Researcher: How does a small helical protein grip a surface where greasy side chains lie among charged and polar ones, and covering one kind can mean stripping water from the other? The target is a DUF2017 family protein from Rhabdothermincola, possibly a single domain of it.

Target sequence: MTGLLLVARPDGNFELLASAIERQFLIGLCRELRELLARGTDDVIVRRLFPPAYPHDAEREAFYQQMVRDELRAKHLAALRTIEQTAKASTLSTDELTQWMTAVNALRLVLGTRLDITEDDWRPDIDEDDPDYGAYLAYDVLSALLARIVQALSAD

Starting 66-residue minibinder: MTKKEFMKELRRLFDENPDDPEKFVAFLKERFGDELSPEDYPALGYAYLSGNYINLVVVISIFLSR

Structure prediction before any mutation:
Amino acid sequence: MTGLLLVARPDGNFELLASAIERQFLIGLCRELRELLARGTDDVIVRRLFPPAYPHDAEREAFYQQMVRDELRAKHLAALRTIEQTAKASTLSTDELTQWMTAVNALRLVLGTRLDITEDDWRPDIDEDDPDYGAYLAYDVLSALLARIVQALSAD
Amino acid sequence: MTKKEFMKELRRLFDENPDDPEKFVAFLKERFGDELSPEDYPALGYAYLSGNYINLVVVISIFLSR
């Protein structure tokens, strides 16, 4: 995976430079997470998609999550569908790229949870013999793409 | 305030005041007021303290769309 580049256009849209393989990679990941989230939000692997408000008060935190979890799940599902619907497009609108930002971050957080990665624990020289090697590569690709999206949306 | 100006101020605040979520929450209240649900400010403060700027930007965007 060597691409997934964004180029701002004069009309305010963004050109996505990506191979068919890179586009299918994103579609596959989005489909898998969307199917997981469709079953509910209890799987520990998706916990980082639902930011805590009261991490030191379990009762208050449970009440907060009960209030917000369905809406946040719906936001993530919609963002994942947007990538699936636009992954083969040559250009993305600002609104579409904003949905990409949400979805790519969700995929990154799920992989980070599976791999037990925090910002302090990132280890770029993972052994090719590690059974999770492919997941680490995917995490790195998604992290780079996310940074490019945030930079593109932060300009004018 | 433009989006570019907001992002520049957010980055500066994050870099200069990493341990002050109350200053961050005050900044958000001033800029967005009624656009953010008041019950979400504790979550935004906690996301700020996590120390991951890119994730913070995404969380702000999600909560503004609620």
């Amino acid at each position: 995976m060597t691409g997934l580049l964004l180029v701002a256009r004069p009309d305010g849209n963004f050109e996505l430079l990506a191979s068919a393989i890179e586009r299918q990679f994103l579609i596959g990941l989005c489909r898998e997470l969307r199917e997981l989230l469709a079953r509910g939000t209890d799987d520990v692997i998706v916990r980082r998609l639902f930011p805590p408000a009261y991490p030191h008060d379990a009762e208050r935190e449970a009440f907060y999550q009960q209030m917000v979890r369905d809406e946040l799940r719906a936001k993530h599902l919609a963002a994942l569908r947007t990538i699936e619907q636009t992954a083969k497009a040559s250009t993305l609108s600002t609104d579409e790229l904003t949905q990409w930002m949400t979805a790519v971050n969700a995929l990154r957080l799920v992989l980070g949870t599976r791999l037990d990665i925090t910002e302090d624990d990132w280890r770029p020289d993972i052994d090719e013999d590690d059974p999770d090697y492919g997941a680490y590569l995917a995490y790195d690709v998604l992290s780079a793409l996310l940074a490019r999206i945030v930079q593109a949306l932060s300009a004018d | 305030m433009t989006k570019k100006e907001f992002m520049k101020e957010l980055r500066r605040l994050f870099d200069e005041n990493p341990d002050d979520p109350e200053k961050f929450v005050a900044f958000l209240k001033e800029r967005f007021g009624d656009e953010l649900s008041p019950e979400d400010y504790p979550a935004l403060g906690y996301a700020y303290l996590s120390g991951n700027y890119i994730n913070l930007v995404v969380v702000i965007s999600i909560f503004l769309s609620r």

Modeller: Every structure and outcome here is a prediction, untested by experiment. The binder meets the target through helices 1, 3 and 4. Each mutant is compared with the template, meaning the best design so far.

Researcher: Binder M7 rests on target S154, binder Y46 on target P52 and P55, and binder I62 on target K75 and T102. Tighter or looser binding after M7S, Y46Q and I62A together?

Modeller: Far looser, by prediction, and no reliable bound pose emerges. All three mutations remove nonpolar surface, which probably costs packing, but none can be blamed individually.

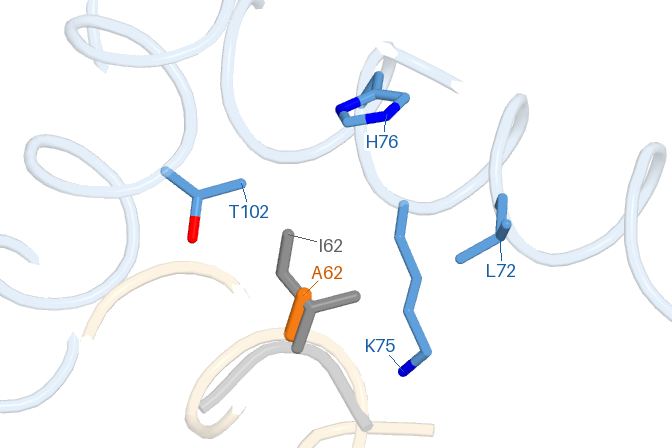
Binder I62A near target L72, K75, H76 and T102, with the old side chain gray, the new one orange and target residues blue. Throughout, dashed lines are the polar contacts of just the one model drawn; the discussion ignores those that don't recur across predictions.

Researcher: Binder E39, in helix 3, leans on target M67. Might the E39R mutant be expected to bind more poorly?

Modeller: No, it should bind better, and it becomes the template. R39 lies against target V68 and forms a salt bridge with target E71, while binder F63 gains contact with target P51. A long, positive side chain plausibly suits this acidic neighbourhood better than another acid.

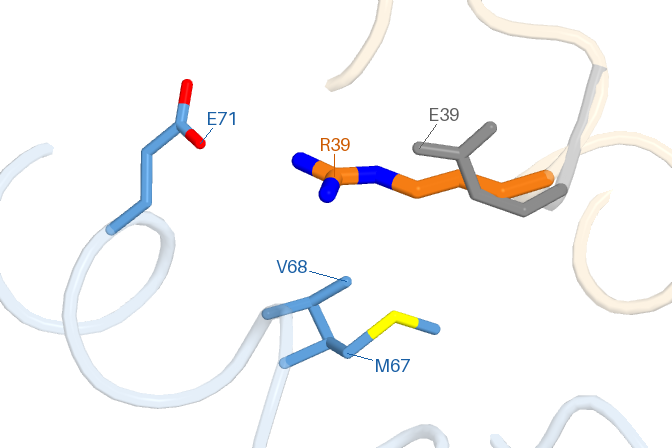
Binder E39R with target M67, V68 and E71.

Researcher: In helix 4, binder I54 sits against target L146 and A147. Is I54E an upgrade?

Modeller: No, it is predicted to be a large downgrade, with no dependable pose. Putting a charge against a nonpolar patch may cost too much in this template, though there are no contacts to confirm that.

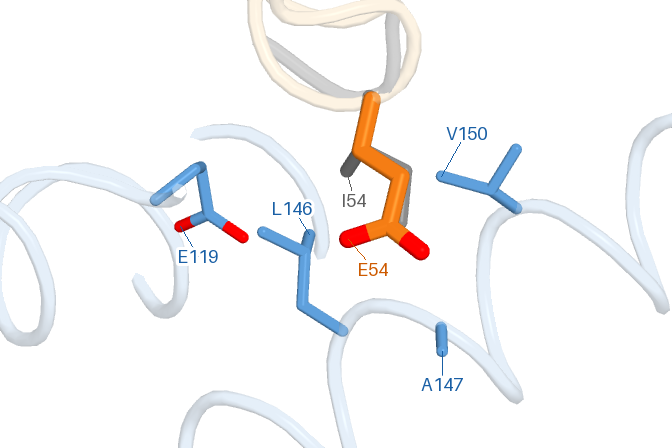
Binder I54E laid onto the earlier design's pose, with target E119, L146, A147 and V150.

Researcher: Binder P42, in helix 3, nestles against A53 and Y54 in a target loop. Suppose I claim that P42T makes a better binder. Do you agree?

Modeller: I disagree; predicted binding is far worse, and the binder cannot be placed with confidence. Proline's compact, rigid ring may both fit that loop and shape the binder's backbone in a way threonine cannot.

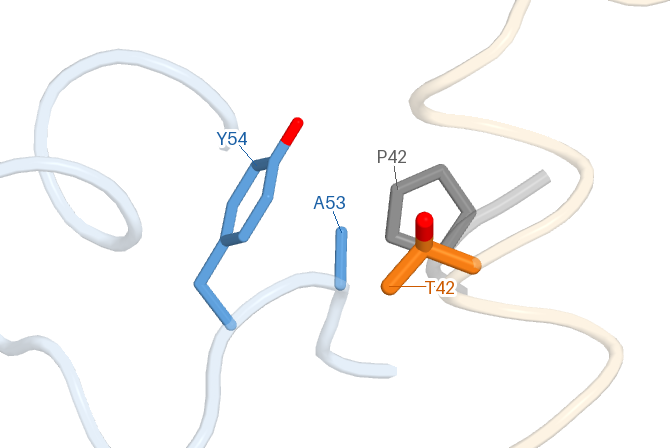
Binder P42T beside target A53 and Y54.

Researcher: In helix 4, binder V57 grazes target M101 and V150, binder I62 touches target T102, and binder S65 has a backbone hydrogen bond with target K75. Does binding survive V57I, I62W and S65W intact?

Modeller: No, it is expected to weaken greatly. I57 settles on target M101, W62 reaches target L49, P51, H76, T102 and L109, and W65 keeps the backbone bond. Wider contact need not mean a better fit. The tryptophans may be too bulky, but the mutations are not separated.

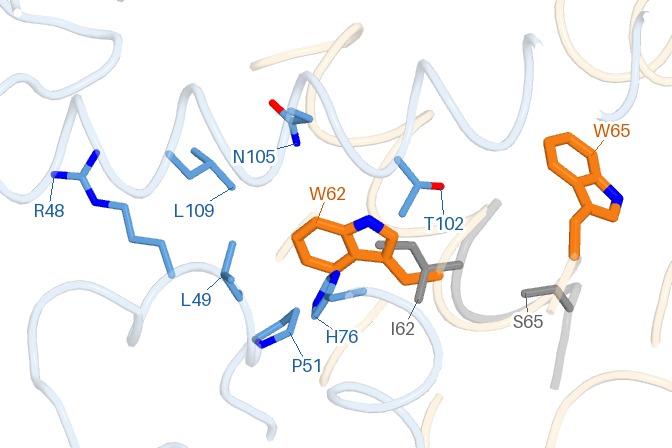
Binder I62W and S65W with target R48, L49, P51, H76, T102, N105 and L109.

Researcher: I only have budget for mutants that improve binding. Binder M7 touches target S154, binder S61 skims target T98 and M101, and binder R66, at the chain's end, has a salt bridge with target E71. Does the combination of M7L, S61F and R66I qualify?

Modeller: It qualifies; predicted binding goes up, and all three carry forward. L7 spans target L153 and S154, F61 covers target T98 and M101, and I66 only brushes target K75. Binder K3 gains contact with target T94, D95 and T98, while binder N55 loses its hydrogen bond to target N105. Added nonpolar packing may outweigh the lost polar bonds, but the credit belongs to the set.

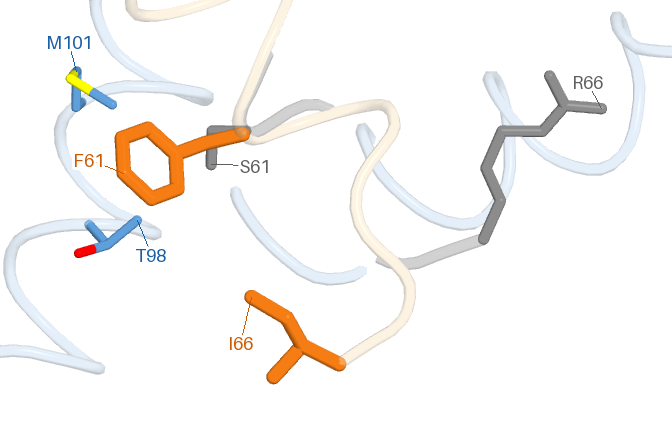
Binder R66I and S61F, the old binder laid onto the new pose, with target T98 and M101.

Researcher: Binder L7 now lies on target L153 and S154, binder K8 has a salt bridge with target D156, and binder N55 hardly reaches target N105. With L7S, K8L and N55H, tighter or looser?

Modeller: Much looser in the prediction. S7 hydrogen-bonds to target S154 but leaves L153, L8 finds no lasting partner, and H55 only skims target N105, R108 and L109. Binder K3 also lets go. Helix 1 seems to lose its hold, though no one mutation is isolated.

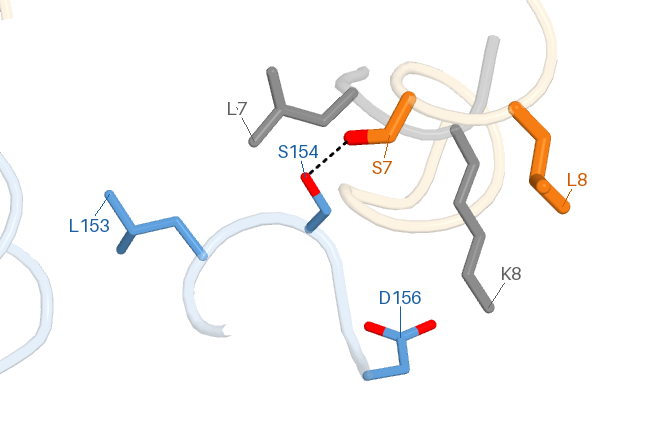
Binder L7S and K8L with target L153, S154 and D156.

Researcher: Binder P42 still meets target A53 and Y54. Would you expect poorer binding from P42E?

Modeller: Yes, far poorer binding is expected. E42 touches target Y54 but loses A53. Nearby, binder R39 leaves target V68 and E71, and binder D40 loses its hydrogen bond to target Y64. As with threonine, replacing the proline appears to unsettle helix 3's fit.

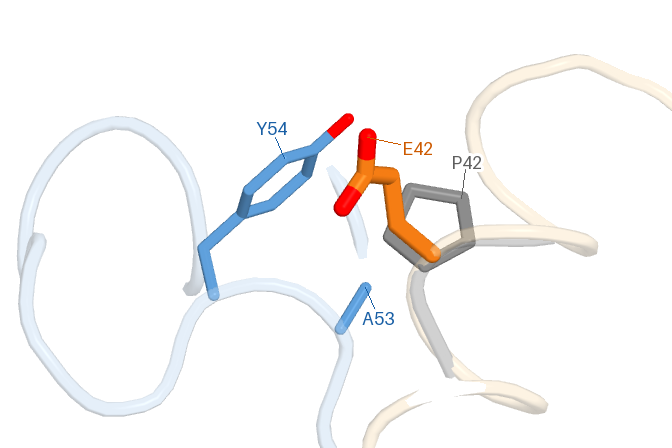
Binder P42E beside target A53 and Y54.

Researcher: Binder K4, in helix 1, lies along A155 and D156 at the target's tail. Does K4L improve on the template?

Modeller: No, it is a steep predicted downgrade. L4 keeps those neighbours and adds target S154, and binder N55 regains its bond to target N105. However, binder I62 loses target L72, K75 and H76. That distant loss may matter, but the local contacts don't explain the result.

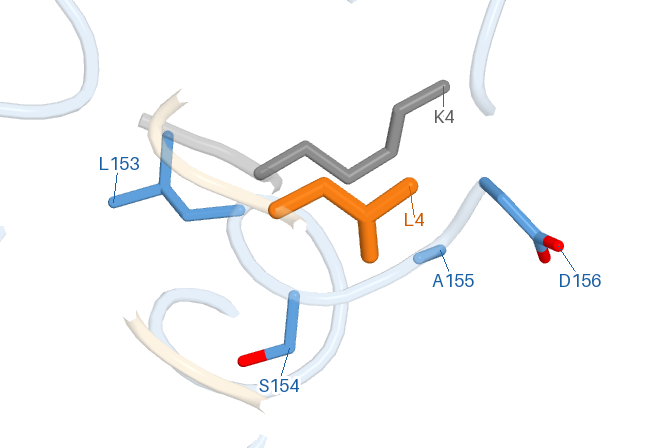
Binder K4L with target L153, S154, A155 and D156.

Researcher: In the present template, binder I54 touches target L146, A147 and V150. Claim: I54E makes a better binder here. Agree or disagree?

Modeller: Agree, it is predicted to bind better, and it becomes the template. E54 keeps the same neighbours, perhaps packing with its carbon stem while the charge stays in water. Binder K4 gains a hydrogen bond to the backbone of target A155, and binder A43 reaches target P51. Losses include binder R39's salt bridge and binder F61's contact with target T98. The same mutation fares far worse before M7L, S61F and R66I arrive, so its effect appears to depend on the background; the contacts don't show why.

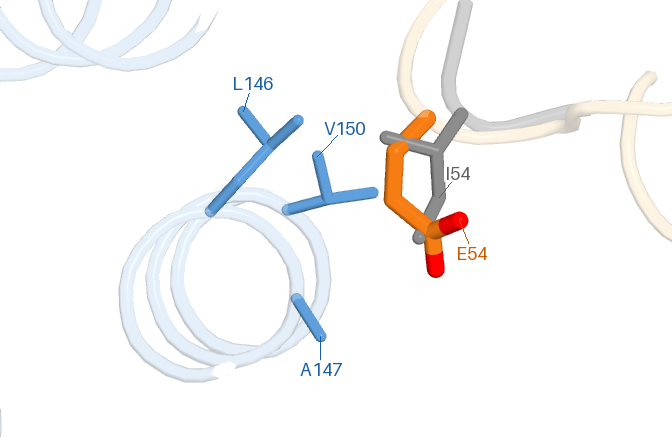
Binder I54E against target L146, A147 and V150.

Researcher: Binder D40, in helix 3, hydrogen-bonds to target Y64. Does binding come through D40A intact?

Modeller: No, predicted binding weakens. A40 makes no lasting contact, and binder A43 loses target P51 and Y64. Alanine cannot accept a hydrogen bond from the tyrosine hydroxyl, a link that probably helps seat this helix.

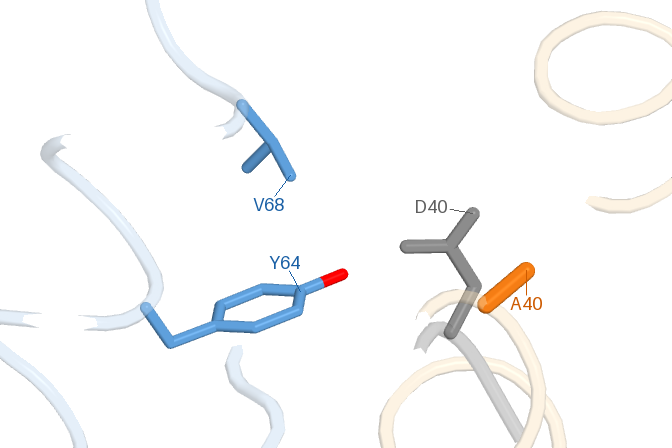
Binder D40A with target Y64 and V68.

Researcher: Binder L7 covers target L153 and S154. If I can afford only improvements, does L7F qualify?

Modeller: It doesn't; predicted binding is flat, so leucine stays. F7 keeps target S154 but not L153, and binder K4 loses target A155. The ring seems to be tolerated without fitting any better.

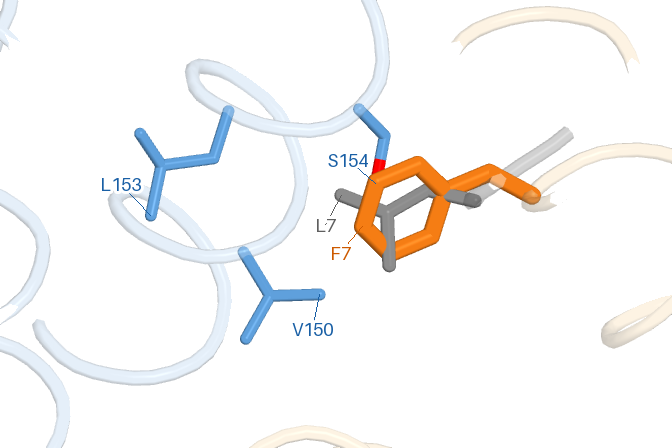
Binder L7F with target V150, L153 and S154.

Researcher: Binder S65, at the end of helix 4, touches target K75 and bonds to it through the backbone. Tighter or looser after S65E?

Modeller: Neither, really, in the prediction, so serine stays. E65 keeps those contacts and adds a hydrogen bond to target Q99. That bond may gain little over bonding with water.

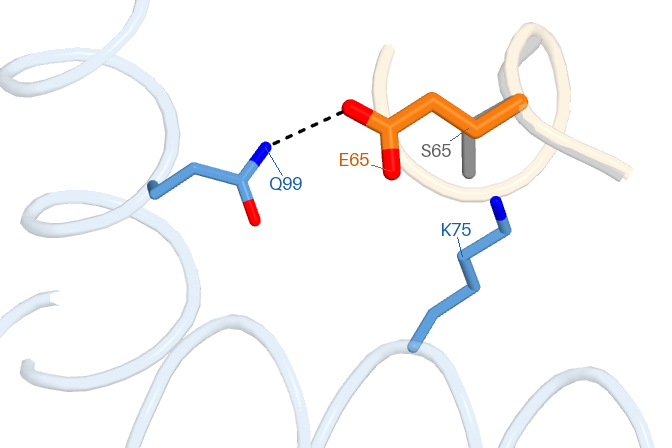
Binder S65E with target K75 and Q99.

Researcher: Binder I66 rests against target E71, L72 and K75 in this template. Might I66D bind more poorly?

Modeller: No, binding should be similar, and the template stands. D66 has no stable contact, and binder S65 loses target K75. Meanwhile, binder I62 gains a backbone bond with K75, and binder R39 regains its salt bridge to target E71. These shifts may compensate, or the terminal side chain may simply matter little.

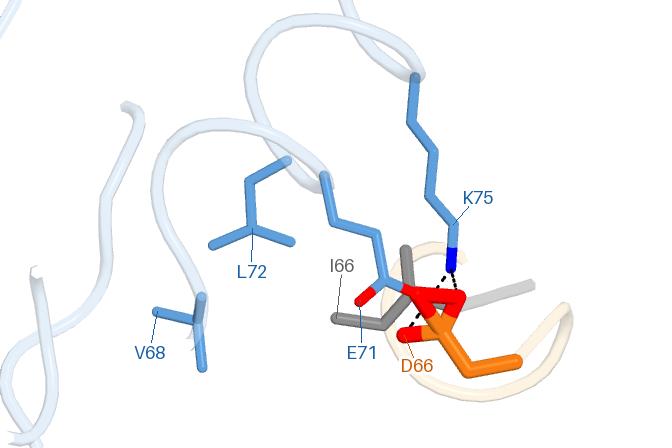
Binder I66D with target V68, E71, L72 and K75.

Researcher: Binder K4 now touches target A155 and hydrogen-bonds to its backbone. Is K4M an upgrade?

Modeller: No, it is a predicted sideways move, so lysine stays. M4 lies along target S154, A155 and D156, which suggests the charge is dispensable. Leucine touches the same residues yet fares far worse. A flexible, unbranched chain may fit better, although the templates also differ.

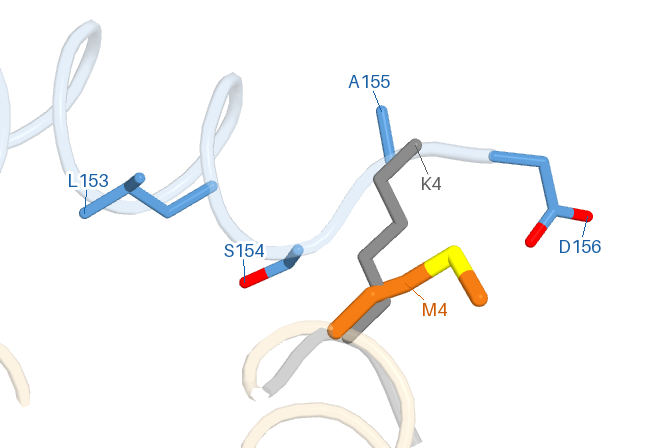
Binder K4M with target L153, S154, A155 and D156.

Researcher: Binder L7 meets target L153 and S154. Binder N52, in a loop, bonds to the backbone of target E119, and binder V58, in helix 4, sits on target M101, T102 and N105. I claim that L7V, N52D and V58L together bind better. Agreed?

Modeller: No, they are predicted to bind far worse. V7 loses target L153, while L58 keeps the valine's neighbours. D52 forms a salt bridge with target R108, but loses the backbone bond and brings its negative charge close to target E119. Repulsion, thinner packing at position 7 or crowding at 58 could each contribute.

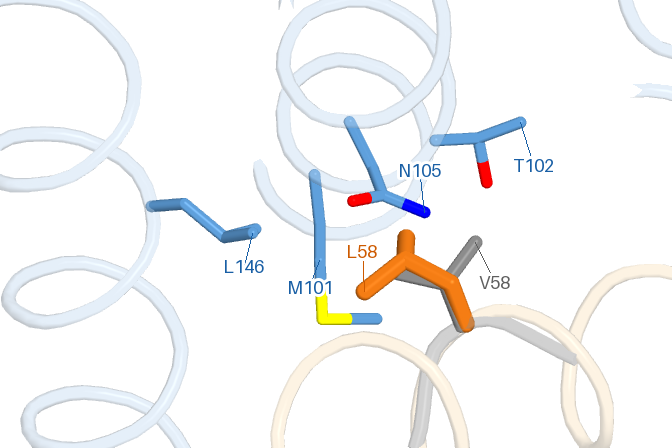
Binder V58L with target M101, T102, N105 and L146.

Researcher: Along helix 4, binder E54 touches target L146, A147 and V150, binder I62 touches target L72, K75 and H76, and binder F63 touches target P51 and L72. Does binding survive E54P, I62P and F63Y?

Modeller: No, modelled binding drops sharply, and the pose shifts. P54 moves to target R108, P62 moves to target T98, and Y63 has no persistent partner. Proline lacks the backbone NH that a helix uses for hydrogen bonding, so distortion is plausible, though the tyrosine may contribute too.

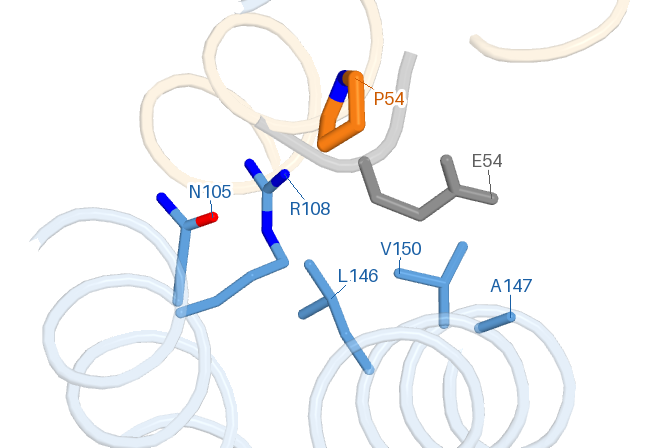
Binder E54P with target N105, R108, L146, A147 and V150.

Researcher: Which design comes out best overall?

Modeller: The one carrying M7L, E39R, I54E, S61F and R66I. It is predicted to bind far better than the start, with a confidently modelled interface.

Final sequence: MTKKEFLKELRRLFDENPDDPEKFVAFLKERFGDELSPRDYPALGYAYLSGNYENLVVVIFIFLSI

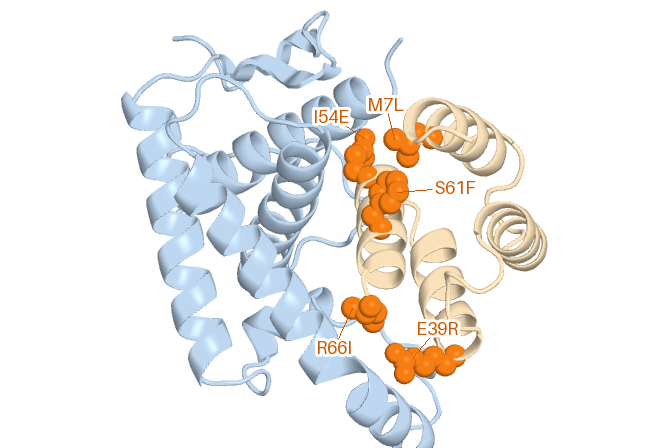
The whole final complex, with the target pale blue, the binder pale orange and side chains that differ from the start as orange spheres.

Researcher: So what does this target want from a binder?

Modeller: The predictions favor an unbroken, largely nonpolar helix 4, with binder V58 and F61 on target M101, and binder I62 and F63 around target L72. Binder position 54 can face target L146, A147 and V150 with glutamate, but that is favored only in the later background.

In helix 3, single mutations give the clearest evidence. They favor arginine at binder 39 near target V68 and E71, aspartate at 40 to bond with target Y64, and proline at 42 against target A53 and Y54. In helix 1, they allow a sizeable nonpolar residue at 7, by target L153 and S154, and a long, unbranched one at 4. Binder positions 65 and 66 tolerate acidic replacements.

Avoid replacing binder P42, removing D40's hydrogen bond or putting leucine at 4. With less certainty, since these come in combinations, the predictions also discourage small residues at 7, an acid at 52 beside target E119, and tryptophans or prolines in helix 4.